Target, an antitoxin Xre/MbcA/ParS-like toxin-binding domain-containing protein from Paraburkholderia (possibly one domain of it): MESDRDESRRVSINFRDELLAKDWPDAKRVAESAGIQPGSNPDQYLGHLRSSGAMLGVWSAPERAYRYPDFQFNSYGALRTEVSDLLKLLPSDEEDRGGWRRVFWLYSPHALLNGETPAHVFVIEPQRVLDAARREFGEPNECW

Starting nanobody: EVQLVESGGGLVQAGGSLRLSCVASGIISSKNVMAWYRQPPGNERDWVATITRDHTFYADSVKGRFTVSRDNAKNTLYLQMNSLEPEDTATYYCWDMNNGIWGQGTLVTVSS

Backbone model:
Amino acid sequence: MESDRDESRRVSINFRDELLAKDWPDAKRVAESAGIQPGSNPDQYLGHLRSSGAMLGVWSAPERAYRYPDFQFNSYGALRTEVSDLLKLLPSDEEDRGGWRRVFWLYSPHALLNGETPAHVFVIEPQRVLDAARREFGEPNECW
Amino acid sequence: EVQLVESGGGLVQAGGSLRLSCVASGIISSKNVMAWYRQPPGNERDWVATITRDHTFYADSVKGRFTVSRDNAKNTLYLQMNSLEPEDTATYYCWDMNNGIWGQGTLVTVSS
């Protein structure tokens, strides 16, 4: 019997590649949308935002750069206020997975969201996603 | 619609201090990612400092000399600038990433 680990790895690689094909903005495009001038060092600046939990980036190994999932930005390119609330609820990326553990949760269908992805629902009804994250990753209820 | 207005700029001798203020015309959340940038004469705008909900970050060139803070009750972002050097001469801009807006800037001139 082929190992379930080999199949699971193949599925994860395919999903990662599918998501990277969405052409999410790189640091330069995020900076430009925010009005940051070209002479800035956007990689360093956005790195601080990633490490502080204010913004989510994923590491693209082929490009040796971070990409920034689009659910975080409104149509004007401004960062949604609820992003930091959501990232505080999601498990920390204690391994150097480059943000992929959180992104896989965000872009996978979720039972608590009637089979829609958290990323899709977040753009429309961010509180539903925050509530789902609290139920899935929050401590067992002291306040039930 | 929120607008940002910087103030507190002026002429100061090297080694001196200034405190810049950035006042928002509307309520801004304590969760907003806000930053100070500066544009030296004839150069591009450079990042100076950022404040998030829980953290502050500084460019290497200002670390230890500048302090960013905010007073949420006053909708005001501050930049305390100590040990000023002539290289700090620039127009300083306030930035709110969550509203996508810049202030108009305040000029700081540091004479030797």

The target site combines helical residues, including Ala34, His48, Leu49, Ser52, Asp85 and Lys88, with loop residues such as Ile36, Met55 and Leu79. Numbering is sequential along each chain, not by an antibody scheme. The structures and binding effects here may be plausible, but all are computed and none measured.

## Trial 1: positions 33 and 50

Q: What does V33I/T50K do in the binder's CDR1 and CDR2 loops?

A: It ranks far lower. Both original residues brush target Leu49, and Val33 also grazes Ala54 and Leu79. The variant cannot be placed reliably. Crowding or a buried charge could be responsible, but this pair cannot separate the causes.

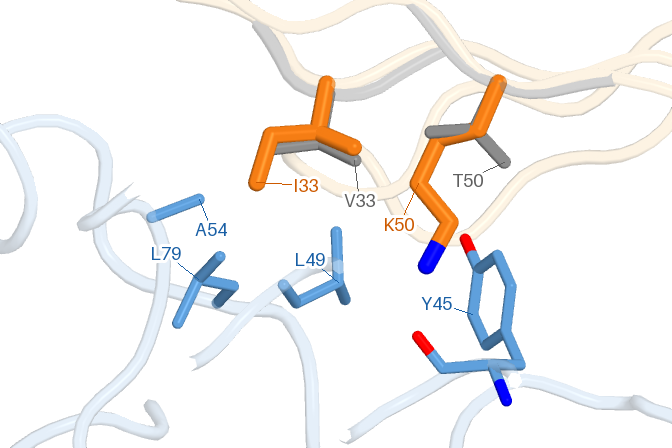
V33I/T50K overlaid on the earlier pose near target Tyr45, Leu49, Ala54 and Leu79, with old side chains gray, new ones orange and target residues blue. The close-ups each come from a single predicted structure, whose polar contacts are dashed; the text counts only contacts that most of the models share.

## Trial 2: position 57

Q: How does F57L fare in CDR2?

A: Computed binding is essentially unchanged. Phe57 rests against target Ser52, whereas leucine meets His48. Binder Thr52, Arg53 and Asn98 add contacts with target Ala54, Lys88 and Leu79, respectively. An aromatic ring seems dispensable here, but the working design keeps Phe57.

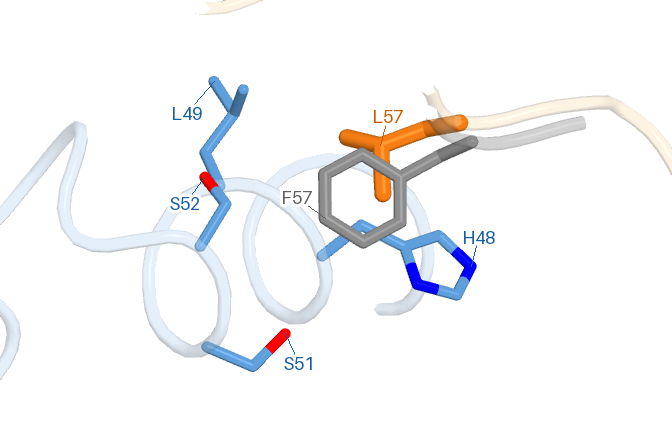
F57L beside target His48 and Ser52.

## Trial 3: positions 98 and 100

Q: What follows from N98L/G100T in CDR3?

A: Computed binding drops sharply. Asn98 hydrogen-bonds to the backbone of target Leu79, while Gly100 has no lasting contact. Leucine's side chain cannot make that bond, a possible reason the variant finds no dependable pose, though threonine may contribute.

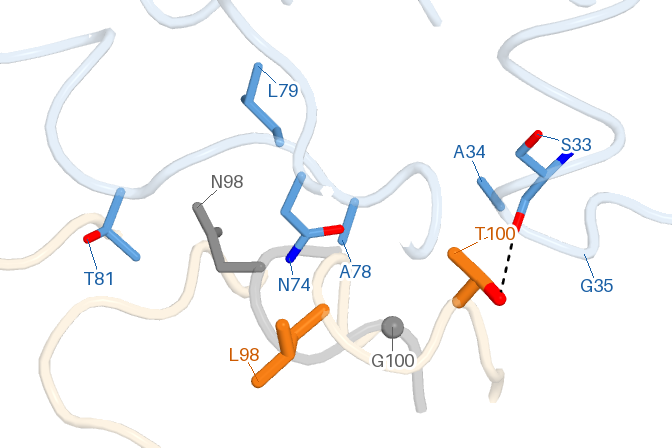
N98L/G100T near target Ala34, Ala78 and Leu79.

## Trial 4: position 32

Q: What is the effect of N32L in CDR1?

A: It is expected to hurt badly. Asn32 only grazes target Thr81, yet with leucine the complex becomes uncertain. So faint a contact does not explain the loss; asparagine may help shape the loop.

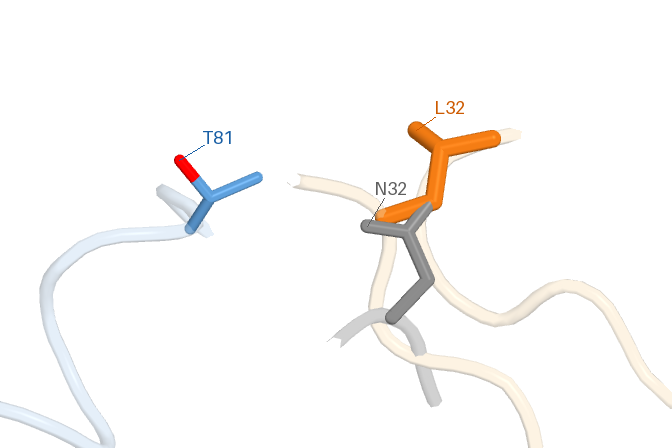
N32L next to target Thr81.

## Trial 5: position 98

Q: Where does N98S rank?

A: It ranks lower. The shorter serine loses the hydrogen bond to target Leu79 and merely skims Ala78, Leu79 and Thr81. Binder Lys31 also leaves Thr81. New contacts, from binder Val33 to Leu79 and binder Glu44 to target Gln37, apparently fail to compensate.

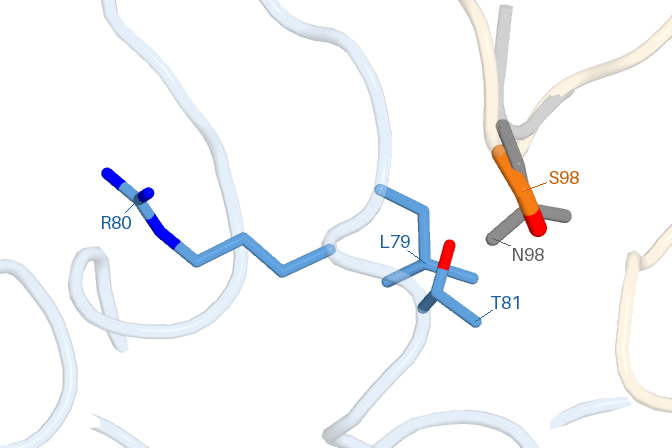
N98S beside target Leu79, Arg80 and Thr81.

## Trial 6: position 35

Q: How does the design respond to A35Y in CDR1?

A: Computed binding goes far down. Ala35 has no regular contact with the target, and tyrosine leaves the pose unresolved. The large ring may simply lack room.

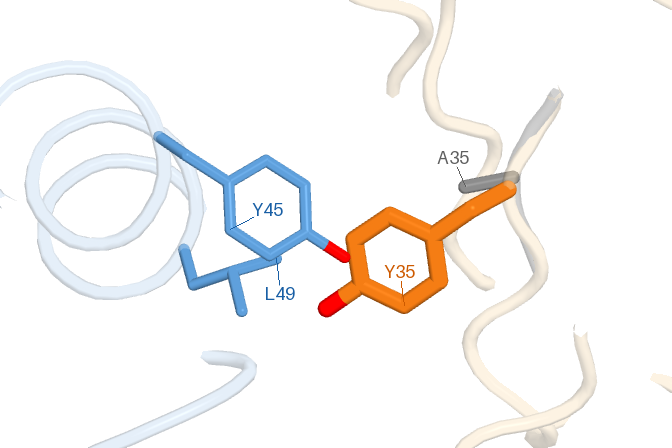
A35Y overlaid on the earlier pose near target Tyr45 and Leu49.

## Trial 7: positions 31 and 57

Q: What comes of K31M/F57L, spanning CDR1 and CDR2?

A: The pair ranks much lower. Lys31 lies against target Thr81 and Phe57 against Ser52, but the variant has no trustworthy placement. Since F57L alone is neutral, suspicion falls on removing lysine's charge, or on the combination.

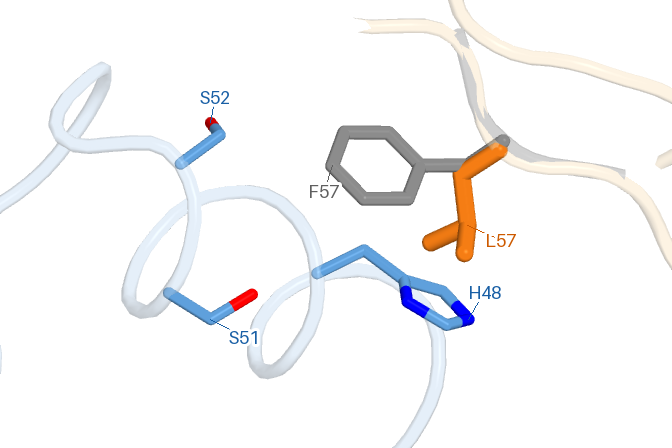
F57L overlaid on the earlier pose near target His48, Ser51 and Ser52.

## Trial 8: position 53

Q: What does R53F do in CDR2?

A: A large loss of binding is predicted. Arg53 forms a salt bridge with target Asp85, which uncharged phenylalanine cannot do. That probably explains why no convincing complex emerges.

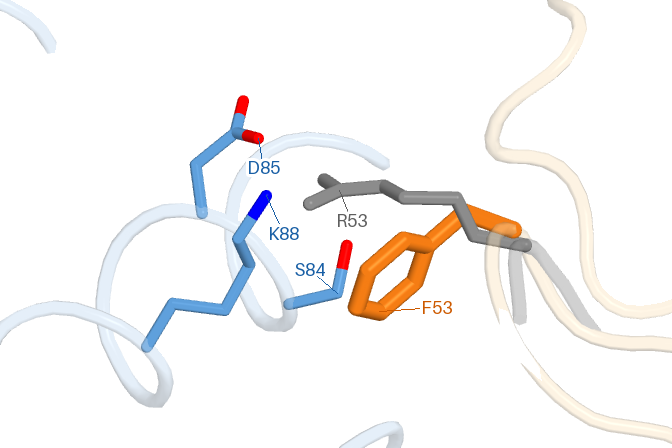
R53F near target Ser84, Asp85 and Lys88.

## Trial 9: position 50

Q: How does T50K fare alone?

A: It ranks far lower. Thr50 sits lightly against target Leu49, and lysine leaves the binding mode unclear. A long, charged side chain likely suits this hydrophobic spot poorly. T50K could therefore account for trial 1, leaving the effect of V33I unknown.

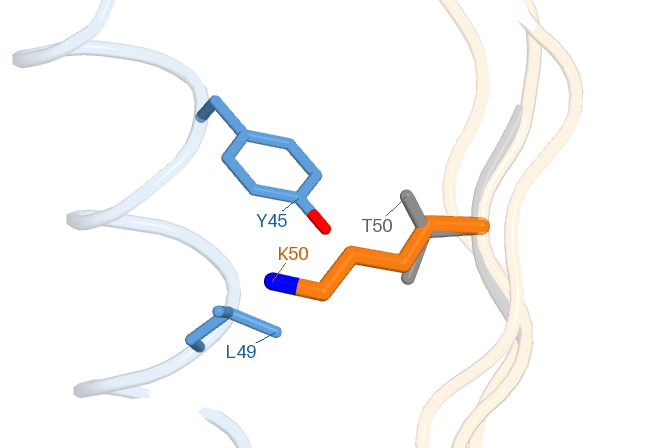
T50K overlaid on the earlier pose near target Tyr45 and Leu49.

## Trial 10: position 55

Q: What is the effect of H55D in CDR2?

A: Computed binding goes up, and the working design adopts H55D. His55 has no consistent target contact, while Asp55 settles against target Ser52. The smaller polar side chain may fit better beside serine; no salt bridge from Asp55 appears.

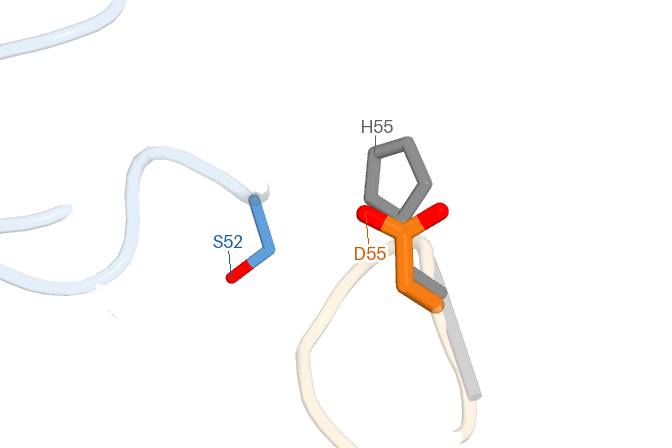
H55D beside target Ser52.

## Trial 11: positions 57 and 95

Q: What follows from F57Y/W95L, in CDR2 and CDR3?

A: It is expected to hurt greatly. In the working design, Phe57 meets target His48 and Ser52, while Trp95 covers Ala34 and Ile36 and hydrogen-bonds to the Ala34 backbone. The variant's pose is unreliable. Leucine lacks tryptophan's broad ring and hydrogen-bond donor, but tyrosine's added hydroxyl could also be at fault.

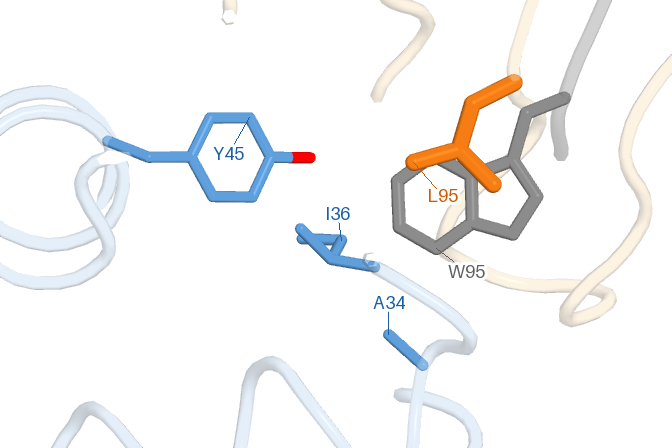
W95L near target Ala34, Ile36 and Tyr45.

## Trial 12: position 53

Q: Where does R53I rank?

A: Far lower. Besides bridging to target Asp85, Arg53 now hydrogen-bonds to Ser84 and lies along Lys88. Isoleucine, short and nonpolar, maintains none of these contacts.

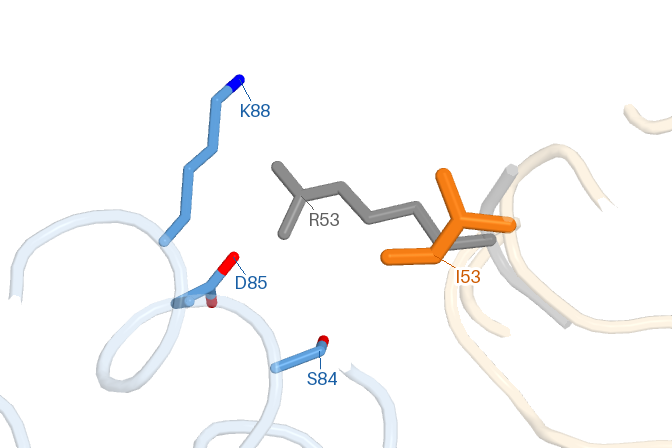
R53I near target Ser84, Asp85 and Lys88.

## Trial 13: position 53

Q: What does R53K do?

A: Computed binding falls steeply. Lysine keeps the positive charge but loses the bonds to target Ser84 and Asp85, ending up near the similarly charged Lys88. A new contact between binder Trp102 and target Gly35 does not rescue it. Arginine's reach and forked tip seem to matter beyond charge.

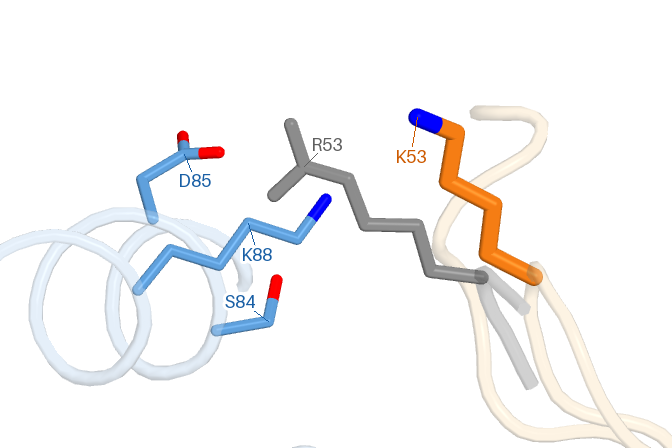
R53K near target Ser84, Asp85 and Lys88.

## Trial 14: position 33

Q: How does V33R fare in CDR1?

A: The variant ranks much lower. Val33 nestles against target Leu49, whereas arginine yields no credible arrangement. As with T50K, bulk and charge probably conflict with this nonpolar patch.

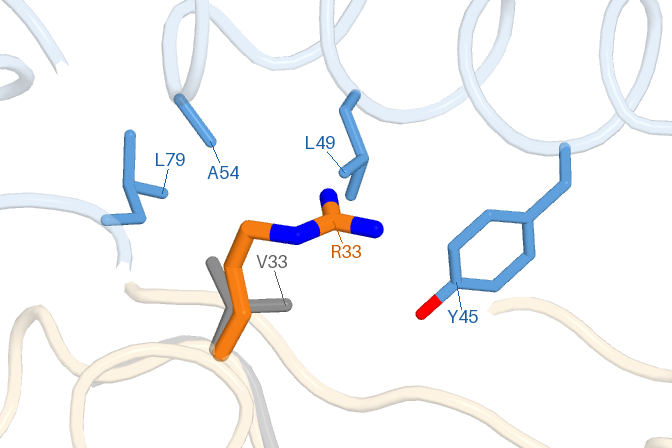
V33R overlaid on the earlier pose near target Leu49, Ala54 and Leu79.

## Trial 15: position 97

Q: What comes of M97S in CDR3?

A: Computed binding goes down sharply. Met97 contacts target Leu49, Met55 and Leu79, and shares a backbone-to-backbone hydrogen bond with Leu79. With serine the pose is in doubt, presumably because a small polar group leaves this hydrophobic cluster unfilled.

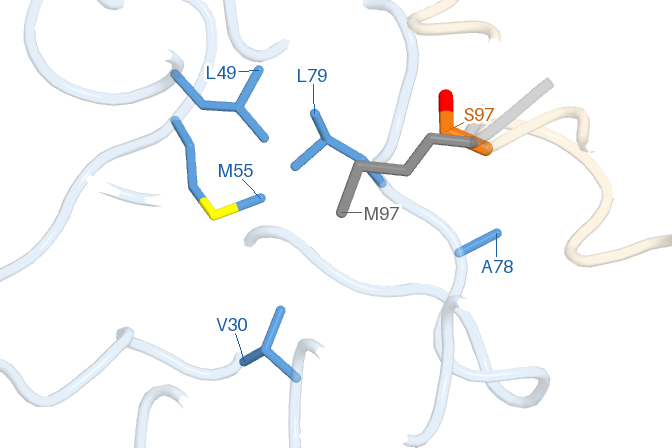
M97S among target Leu49, Met55 and Leu79.

## Trial 16: positions 97 and 100

Q: How does the design respond to M97F/G100L in CDR3?

A: It ranks higher, and both mutations join the working design. Phe97 keeps methionine's contacts and backbone bond, and also reaches target Ala34. Where Gly100 only skims target Ala78, Leu100 lies across Ala34, Tyr76, Gly77 and Ala78. Fuller hydrophobic packing is the likely reason, though neither mutation is tested alone.

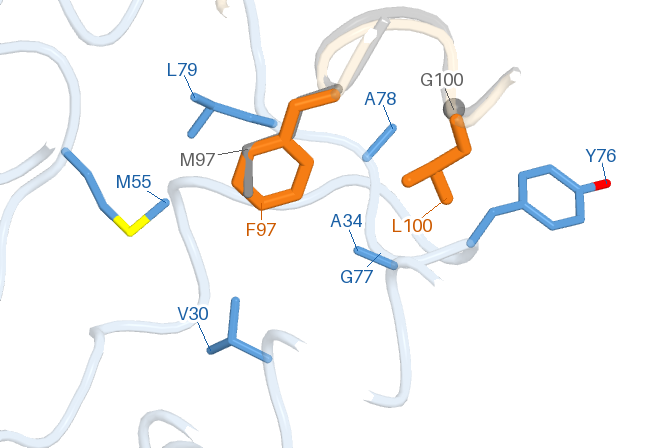
M97F/G100L among target Ala34, Met55, Tyr76, Ala78 and Leu79.

## Trial 17: position 53

Q: What is the effect of R53S?

A: It is expected to hurt severely. Serine gives up arginine's bonds to target Ser84 and Asp85 and just grazes Lys88. Binder Lys31 and Thr52 also lose hold of target Thr81 and Ser52. Arginine's bonds apparently outweigh the cost of sitting near positive Lys88.

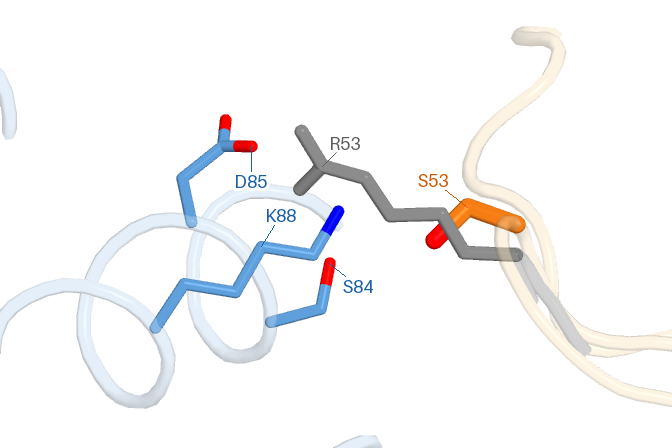
R53S near target Ser84, Asp85 and Lys88.

## The resulting design

The best design carries H55D/M97F/G100L. It ranks far above the start, and its interface is predicted with confidence.

Final sequence: EVQLVESGGGLVQAGGSLRLSCVASGIISSKNVMAWYRQPPGNERDWVATITRDDTFYADSVKGRFTVSRDNAKNTLYLQMNSLEPEDTATYYCWDFNNLIWGQGTLVTVSS

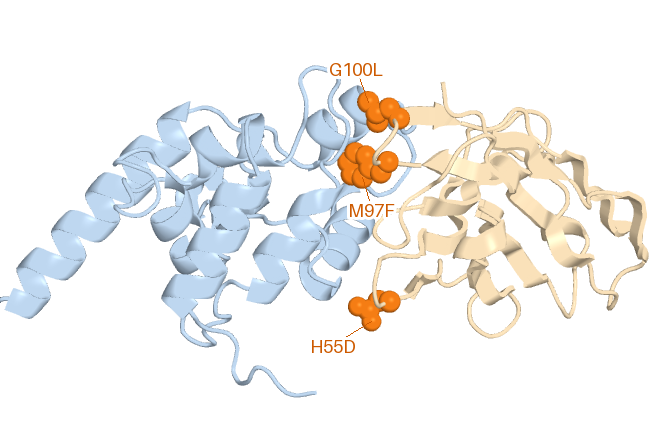
The whole final complex, target pale blue and binder pale orange, with side chains that differ from the start as orange spheres.

## What this target wants

The predictions favor large hydrophobic side chains in CDR3: Phe97 against target Leu49, Met55 and Leu79, with Leu100 on the neighboring loop and Trp95 over Ala34 and Ile36. Binder Asn98 is preferred to serine, apparently for its bond to the Leu79 backbone.

On the charged side of the site, they favor binder Arg53, which engages target Ser84 and Asp85; phenylalanine, isoleucine, lysine and serine all rank far lower. In the final model, binder Lys31 also pairs with Asp85, and binder Asp54 with target Lys88. Near target Ser52, binder position 55 prefers aspartate to histidine, while position 57 accepts phenylalanine or leucine.

They disfavor long, charged side chains at binder positions 33 and 50, tyrosine at 35, leucine at 32 and serine at 97. Even positions with little or no target contact can be costly to change.